# Fitting a minibinder to a Vibrio helix-turn-helix protein

How does a small helical protein grip a surface that mixes opposite charges, greasy side chains and exposed backbone? Each calls for different chemistry, and any polar group pulled out of water needs a new partner. That is the problem posed by this site on a helix-turn-helix domain protein from Vibrio.

Target sequence: MKTNEHEQQSEPLYISDEQIRDLLDISQPTLWRLTKNGGLPESISGMRGKRPYAKFKAWAIERGMMTATQFLRL

Starting minibinder, 71 residues: SVLAIIRTLKKIIKPIIRPILRRRVRRRAGGGPLSPSDEQKAENEVEEVADILALAARKIIARIVEAIENQ

Structure prediction before any mutation:
Amino acid sequence: MKTNEHEQQSEPLYISDEQIRDLLDISQPTLWRLTKNGGLPESISGMRGKRPYAKFKAWAIERGMMTATQFLRL
Amino acid sequence: SVLAIIRTLKKIIKPIIRPILRRRVRRRAGGGPLSPSDEQKAENEVEEVADILALAARKIIARIVEAIENQ
């Protein structure tokens, strides 16, 4: 079975704080600093540690933290 | 990859900034030996400063990688 054939069908709705920390290679305190002062989209109300994936993607590309190509390869 | 470059950059940065940040913490504590609490405080500052410096560099690194891949 090819593992990559289905990845271009849809994007996730959510991304976790852990996933963001891994993508950017940062600590949780830095993640909170980016949320407070860096424009990182906030966690979804009622969903601890989950953030809107589309907003995170837009933010990361706008700020130069990741490229659109990097998201296509996820 | 960009992540591999970032991780390598932090490995280079941390030993450079650690003595500076430890000296600052020691000075605030009156110049004596650092307590275990102050040692942890200094290490937390090293981690956060390294994160911020690496994020600042990431914009440049991503542009360079993209330019190379587009040749």

The binder's first helix meets target D25, while its second runs past target I26, T30, R33 and the loop around M65. Each mutant is compared with the parent sequence, meaning the best design so far. All structures and binding effects here are computed rather than measured, and they may be mistaken.

## E48D

Q: What is the likely consequence of E48D for target engagement?

A: Weaker engagement is predicted. Binder E48, in helix 2, forms a salt bridge with target R33. Aspartate keeps the charge but is one carbon shorter. Reach may matter in this particular background, though the mutant gives no reliable pose to check that against. The parent sequence stays.

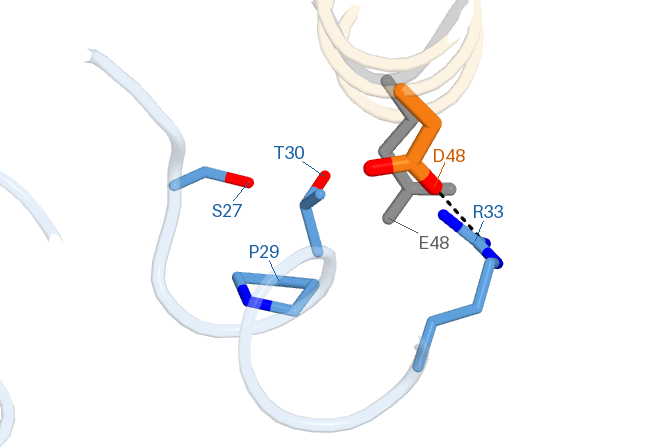
E48D, with the old side chain in gray, the new one in orange, and target S27, P29, T30 and R33 in blue. The close-ups each come from a single predicted structure, whose polar contacts are dashed; the text goes by what most predictions agree on, which may be fewer bonds.

## K59P

Q: Is K59P predicted to bind more strongly or more weakly than the parent sequence?

A: Far more strongly, as modelled. Binder K59, in helix 2, rests against target G64, whereas proline contacts both G64 and M65. Proline usually strains a helix, but here its compact, nonpolar ring may suit the target loop better than a long, charged chain. K59P is carried forward.

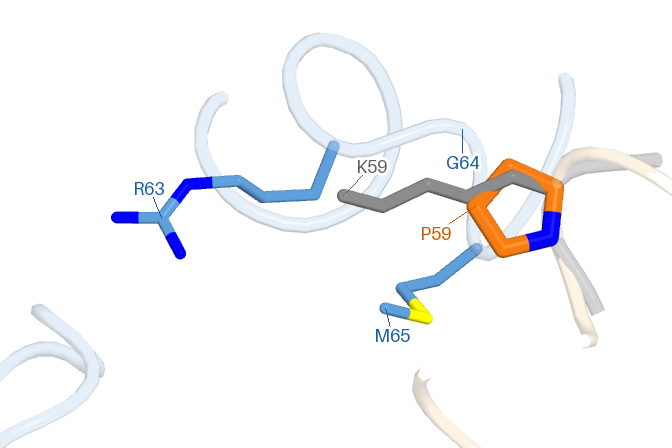
K59P beside target R63, G64 and M65.

## P59R

Q: Would P59R be a gain or a loss for binding?

A: A large predicted loss. Arginine still touches target G64 and adds a hydrogen bond to the backbone of R63, but gives up proline's packing against M65. Both lysine and arginine trail proline, suggesting that a close nonpolar fit is worth more here than the added bond. P59 stays.

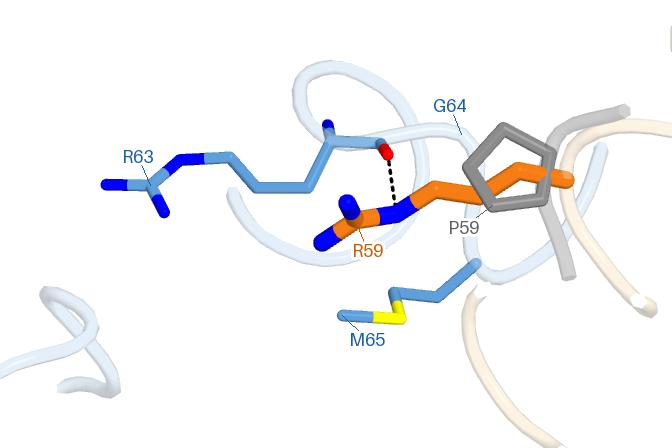
P59R beside target R63, G64 and M65.

## K10R

Q: What does K10R do to the binder's affinity?

A: It sharply lowers the predicted affinity. From helix 1, binder K10 forms a salt bridge with target D25 and also hydrogen bonds to its backbone. Arginine's broad, flat tip may be unable to copy that arrangement, although the mutant's placement is too uncertain to tell. K10 is retained.

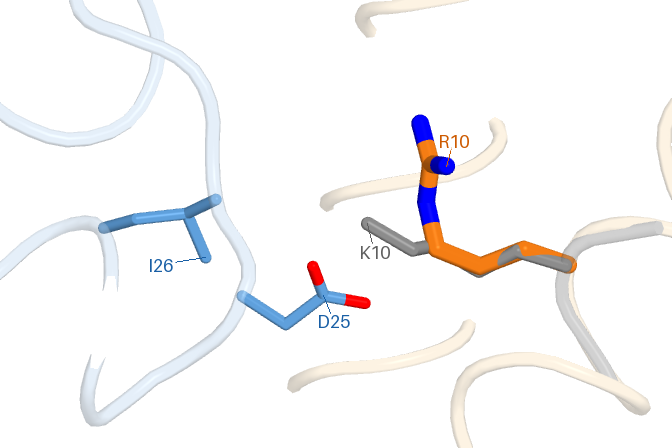
K10R near target D25 and I26.

## I52D

Q: How should I52D affect target engagement?

A: Engagement is predicted to strengthen. Binder I52, in helix 2, lies against target R33, and aspartate replaces that packing with a salt bridge. Binder E48 also gains packing against R33. Giving the arginine another oppositely charged partner plausibly explains the improvement. I52D joins the parent sequence.

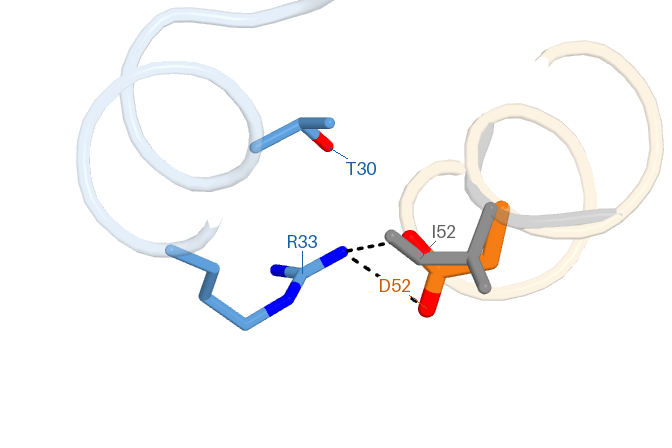
I52D with target T30 and R33.

## L3I

Q: Does L3I make a stronger or weaker binder than the parent sequence?

A: Neither; the two are predicted to be about on par. Leucine and isoleucine at this helix 1 position both pack against target D25, so the contact appears indifferent to where the side chain branches. The parent sequence keeps L3.

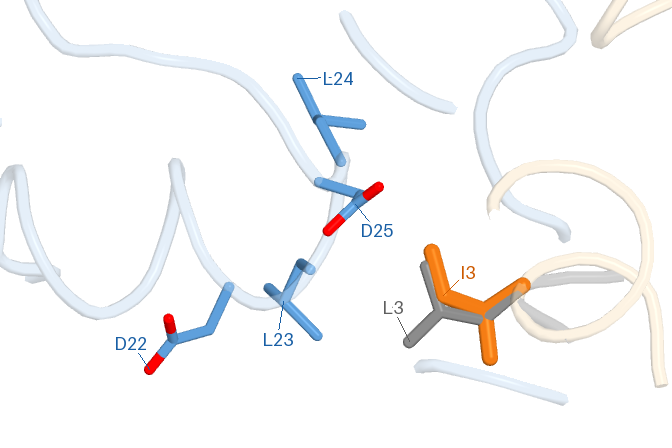
L3I alongside target D22, L23, L24 and D25.

## A62V

Q: Would binding gain or lose from A62V?

A: A gain is predicted. Binder A62, in helix 2, only grazes target G64. Valine extends that light contact to M65, T67 and Q70, while binder R58 loses its hydrogen bond to the backbone of target L24. The added bulk may fill out the edge of the interface, but such faint contacts do not fully explain the result. A62V is carried forward.

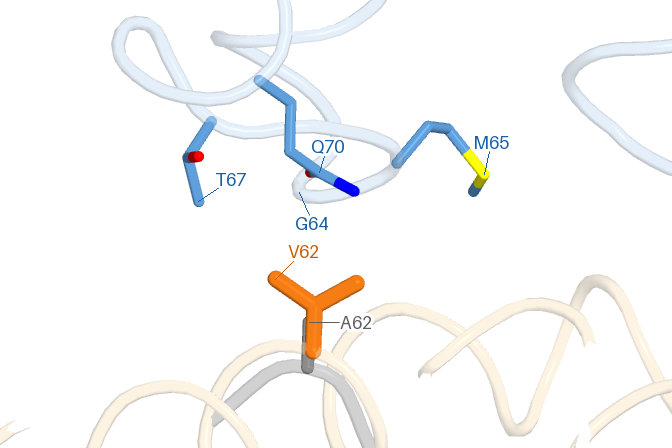
A62V near target G64, M65, T67 and Q70.

## D51L

Q: What happens to affinity with D51L?

A: Computed affinity falls steeply. Binder D51, in helix 2, packs against target I26 and T30, and hydrogen bonds to the S27 backbone and the S27 and T30 side chains. Leucine's side chain can make none of those bonds, which probably accounts for the loss, though no dependable bound structure emerges. D51 stays.

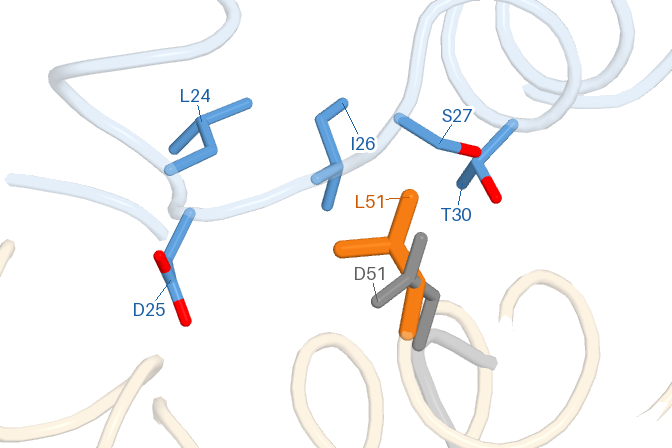
D51L laid onto the earlier design's pose, with target L24, D25, I26, S27 and T30.

## E66D

Q: What change in target engagement should we expect from E66D?

A: Essentially none is predicted. Binder E66, in helix 2, just brushes target T67, and aspartate does the same. Shortening so peripheral a side chain seems to cost little. The parent sequence is unchanged.

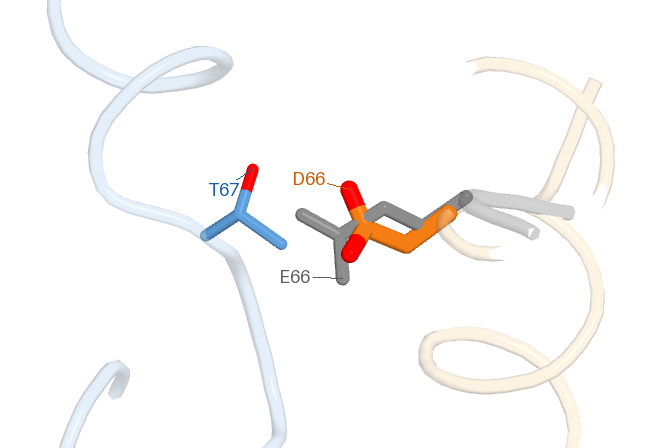
E66D next to target T67.

## L55V

Q: Is the L55V mutant a stronger or weaker binder than the parent sequence?

A: Neither, with predicted binding about level. In the parent sequence, L55 on helix 2 sits against target I26 and L34. Valine keeps only the L34 contact, which suggests that a smaller hydrophobic residue is enough for this patch. L55 remains.

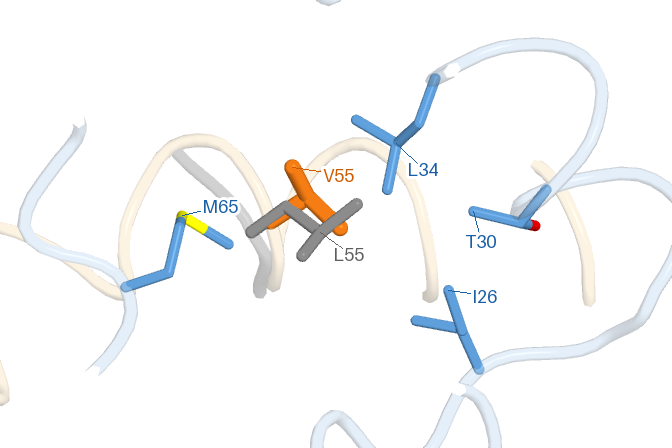
L55V among target I26, T30, L34 and M65.

## L55F

Q: Is L55F a gain or a loss for binding?

A: A predicted loss. Phenylalanine keeps target L34, loses I26, and reaches W59 and M65. Valine also loses I26 without penalty, so the likelier problem is fitting a large, rigid ring into this space. Touching more of the target need not mean fitting it better. The parent sequence keeps L55.

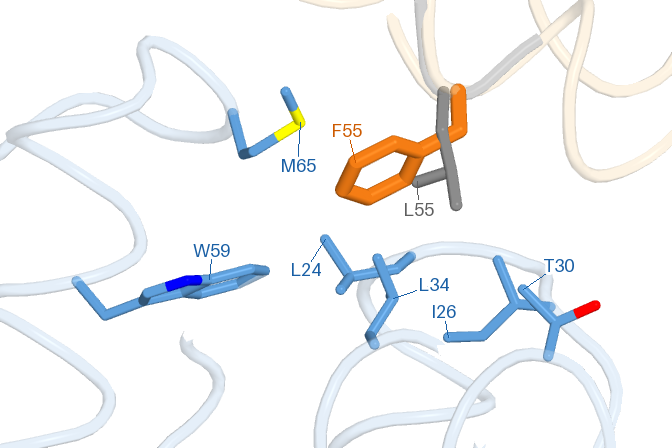
L55F among target L24, I26, T30, L34, W59 and M65.

## I6V

Q: What does I6V do to affinity for the target?

A: Nothing meaningful; predicted affinity holds steady. Binder I6, in helix 1, skims target D25, and valine skims both L24 and D25. Neither side chain appears engaged enough for a methyl group to matter. I6 stays.

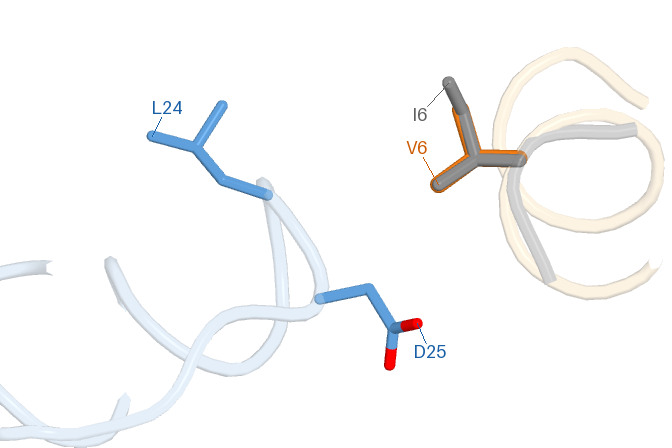
I6V near target L24 and D25.

## E48A

Q: What consequence would you predict for target engagement from E48A?

A: The prediction is about the same engagement. Binder E48 now packs against target P29 and R33, and holds R33 through a salt bridge and a hydrogen bond from its own backbone. Alanine leaves only glancing contact with T30 and R33. Binder D52 also pairs with R33, which may make the glutamate dispensable. The mutation is not adopted.

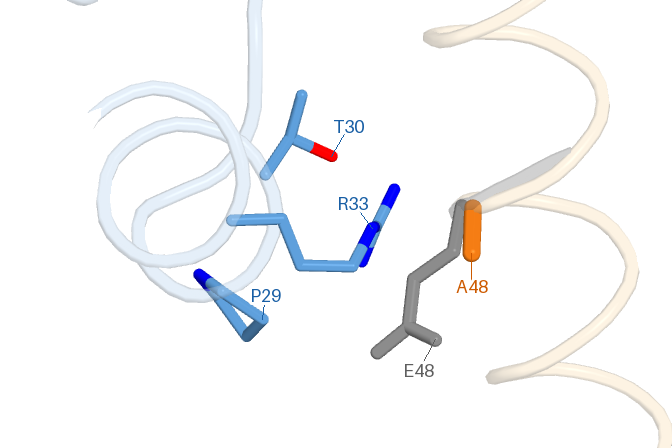
E48A with target P29, T30 and R33.

## E48D in the current parent sequence

Q: With P59, D52 and V62 in place, does E48D make a stronger or weaker binder?

A: Neither; it is modelled as about on par. Aspartate loses the packing against target P29 but preserves the salt bridge, backbone hydrogen bond and packing with R33. The same mutation is unfavorable in the starting design. Support from binder D52 could explain the difference, though the other intervening mutations cannot be ruled out. E48 stays.

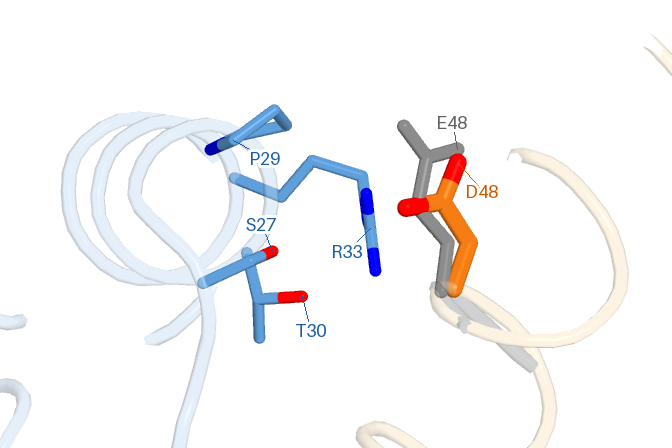
E48D with target S27, P29, T30 and R33.

## R58K

Q: Would R58K count as a gain or a loss for binding?

A: A loss, by prediction. Binder R58, in helix 2, hydrogen bonds to the backbones of target L23 and M65 and packs against L24 and M65. Lysine retains only the L23 bond and the M65 packing, although binder L55 picks up contact with M65. Arginine's wider head seems better able to bridge these separate stretches of the target. R58 is retained.

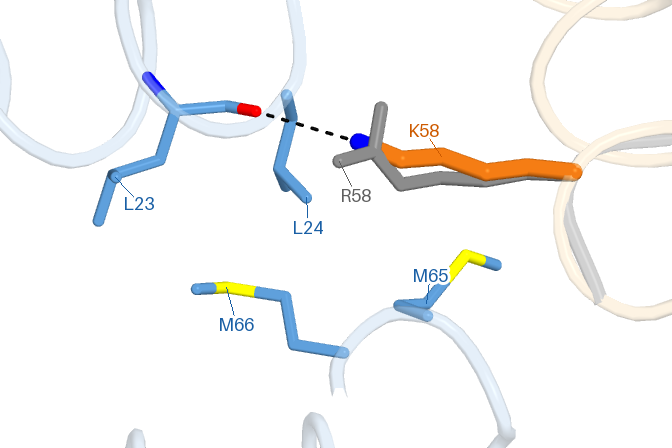
R58K with target L23, L24, M65 and M66.

## E66Q

Q: How does affinity respond to E66Q?

A: Predicted affinity hardly moves. Glutamine removes the charge of binder E66 and keeps its marginal contact with target T67. Together with E66D, this suggests that neither charge nor exact length matters much here. The parent sequence stands.

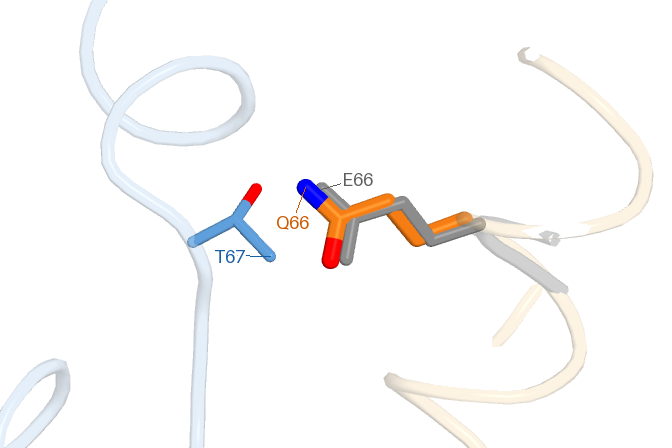
E66Q next to target T67.

## The final design: I52D, K59P and A62V

The best design in the series carries these three mutations and is predicted to bind far better than the start, with a confidently modelled interface.

Final sequence: SVLAIIRTLKKIIKPIIRPILRRRVRRRAGGGPLSPSDEQKAENEVEEVADDLALAARPIIVRIVEAIENQ

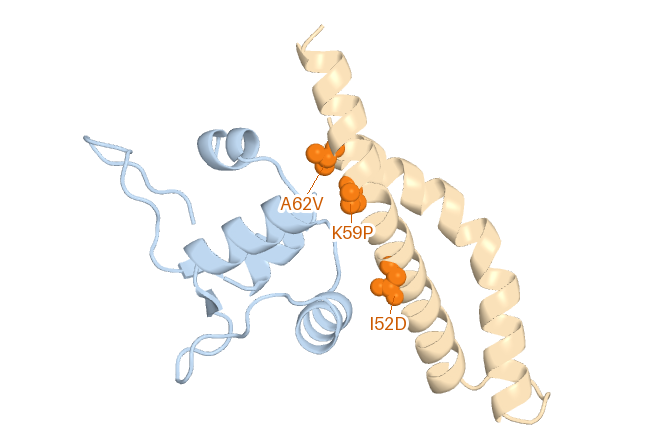
The whole final complex, with the target in pale blue, the binder in pale orange, and side chains that differ from the start as orange spheres.

## What this target wants from a binder

The predictions favor closely matched polar side chains at binder positions 10, 51 and 58: lysine for target D25, aspartate for target S27 and T30, and arginine to span the target backbone at L23 and M65. They also favor aspartate at position 52, opposite target R33. Binder R7 forms a further salt bridge with target D25, but no mutant tests its importance.

For packing, the predictions favor modest nonpolar residues: proline at 59 against target G64 and M65, valine at 62 nearby, and leucine or valine at 55 against target L34. Binder positions 3, 6 and 66 tolerate the conservative mutations tried, and position 48 accepts alanine or aspartate in the final background.

The choices to avoid, as modelled, are long positive side chains at 59, leucine in place of the hydrogen-bonding aspartate at 51, and phenylalanine's bulk at 55. Lysine and arginine should not be treated as interchangeable either: at positions 10 and 58, the predictions favor a particular shape even when the charge is the same.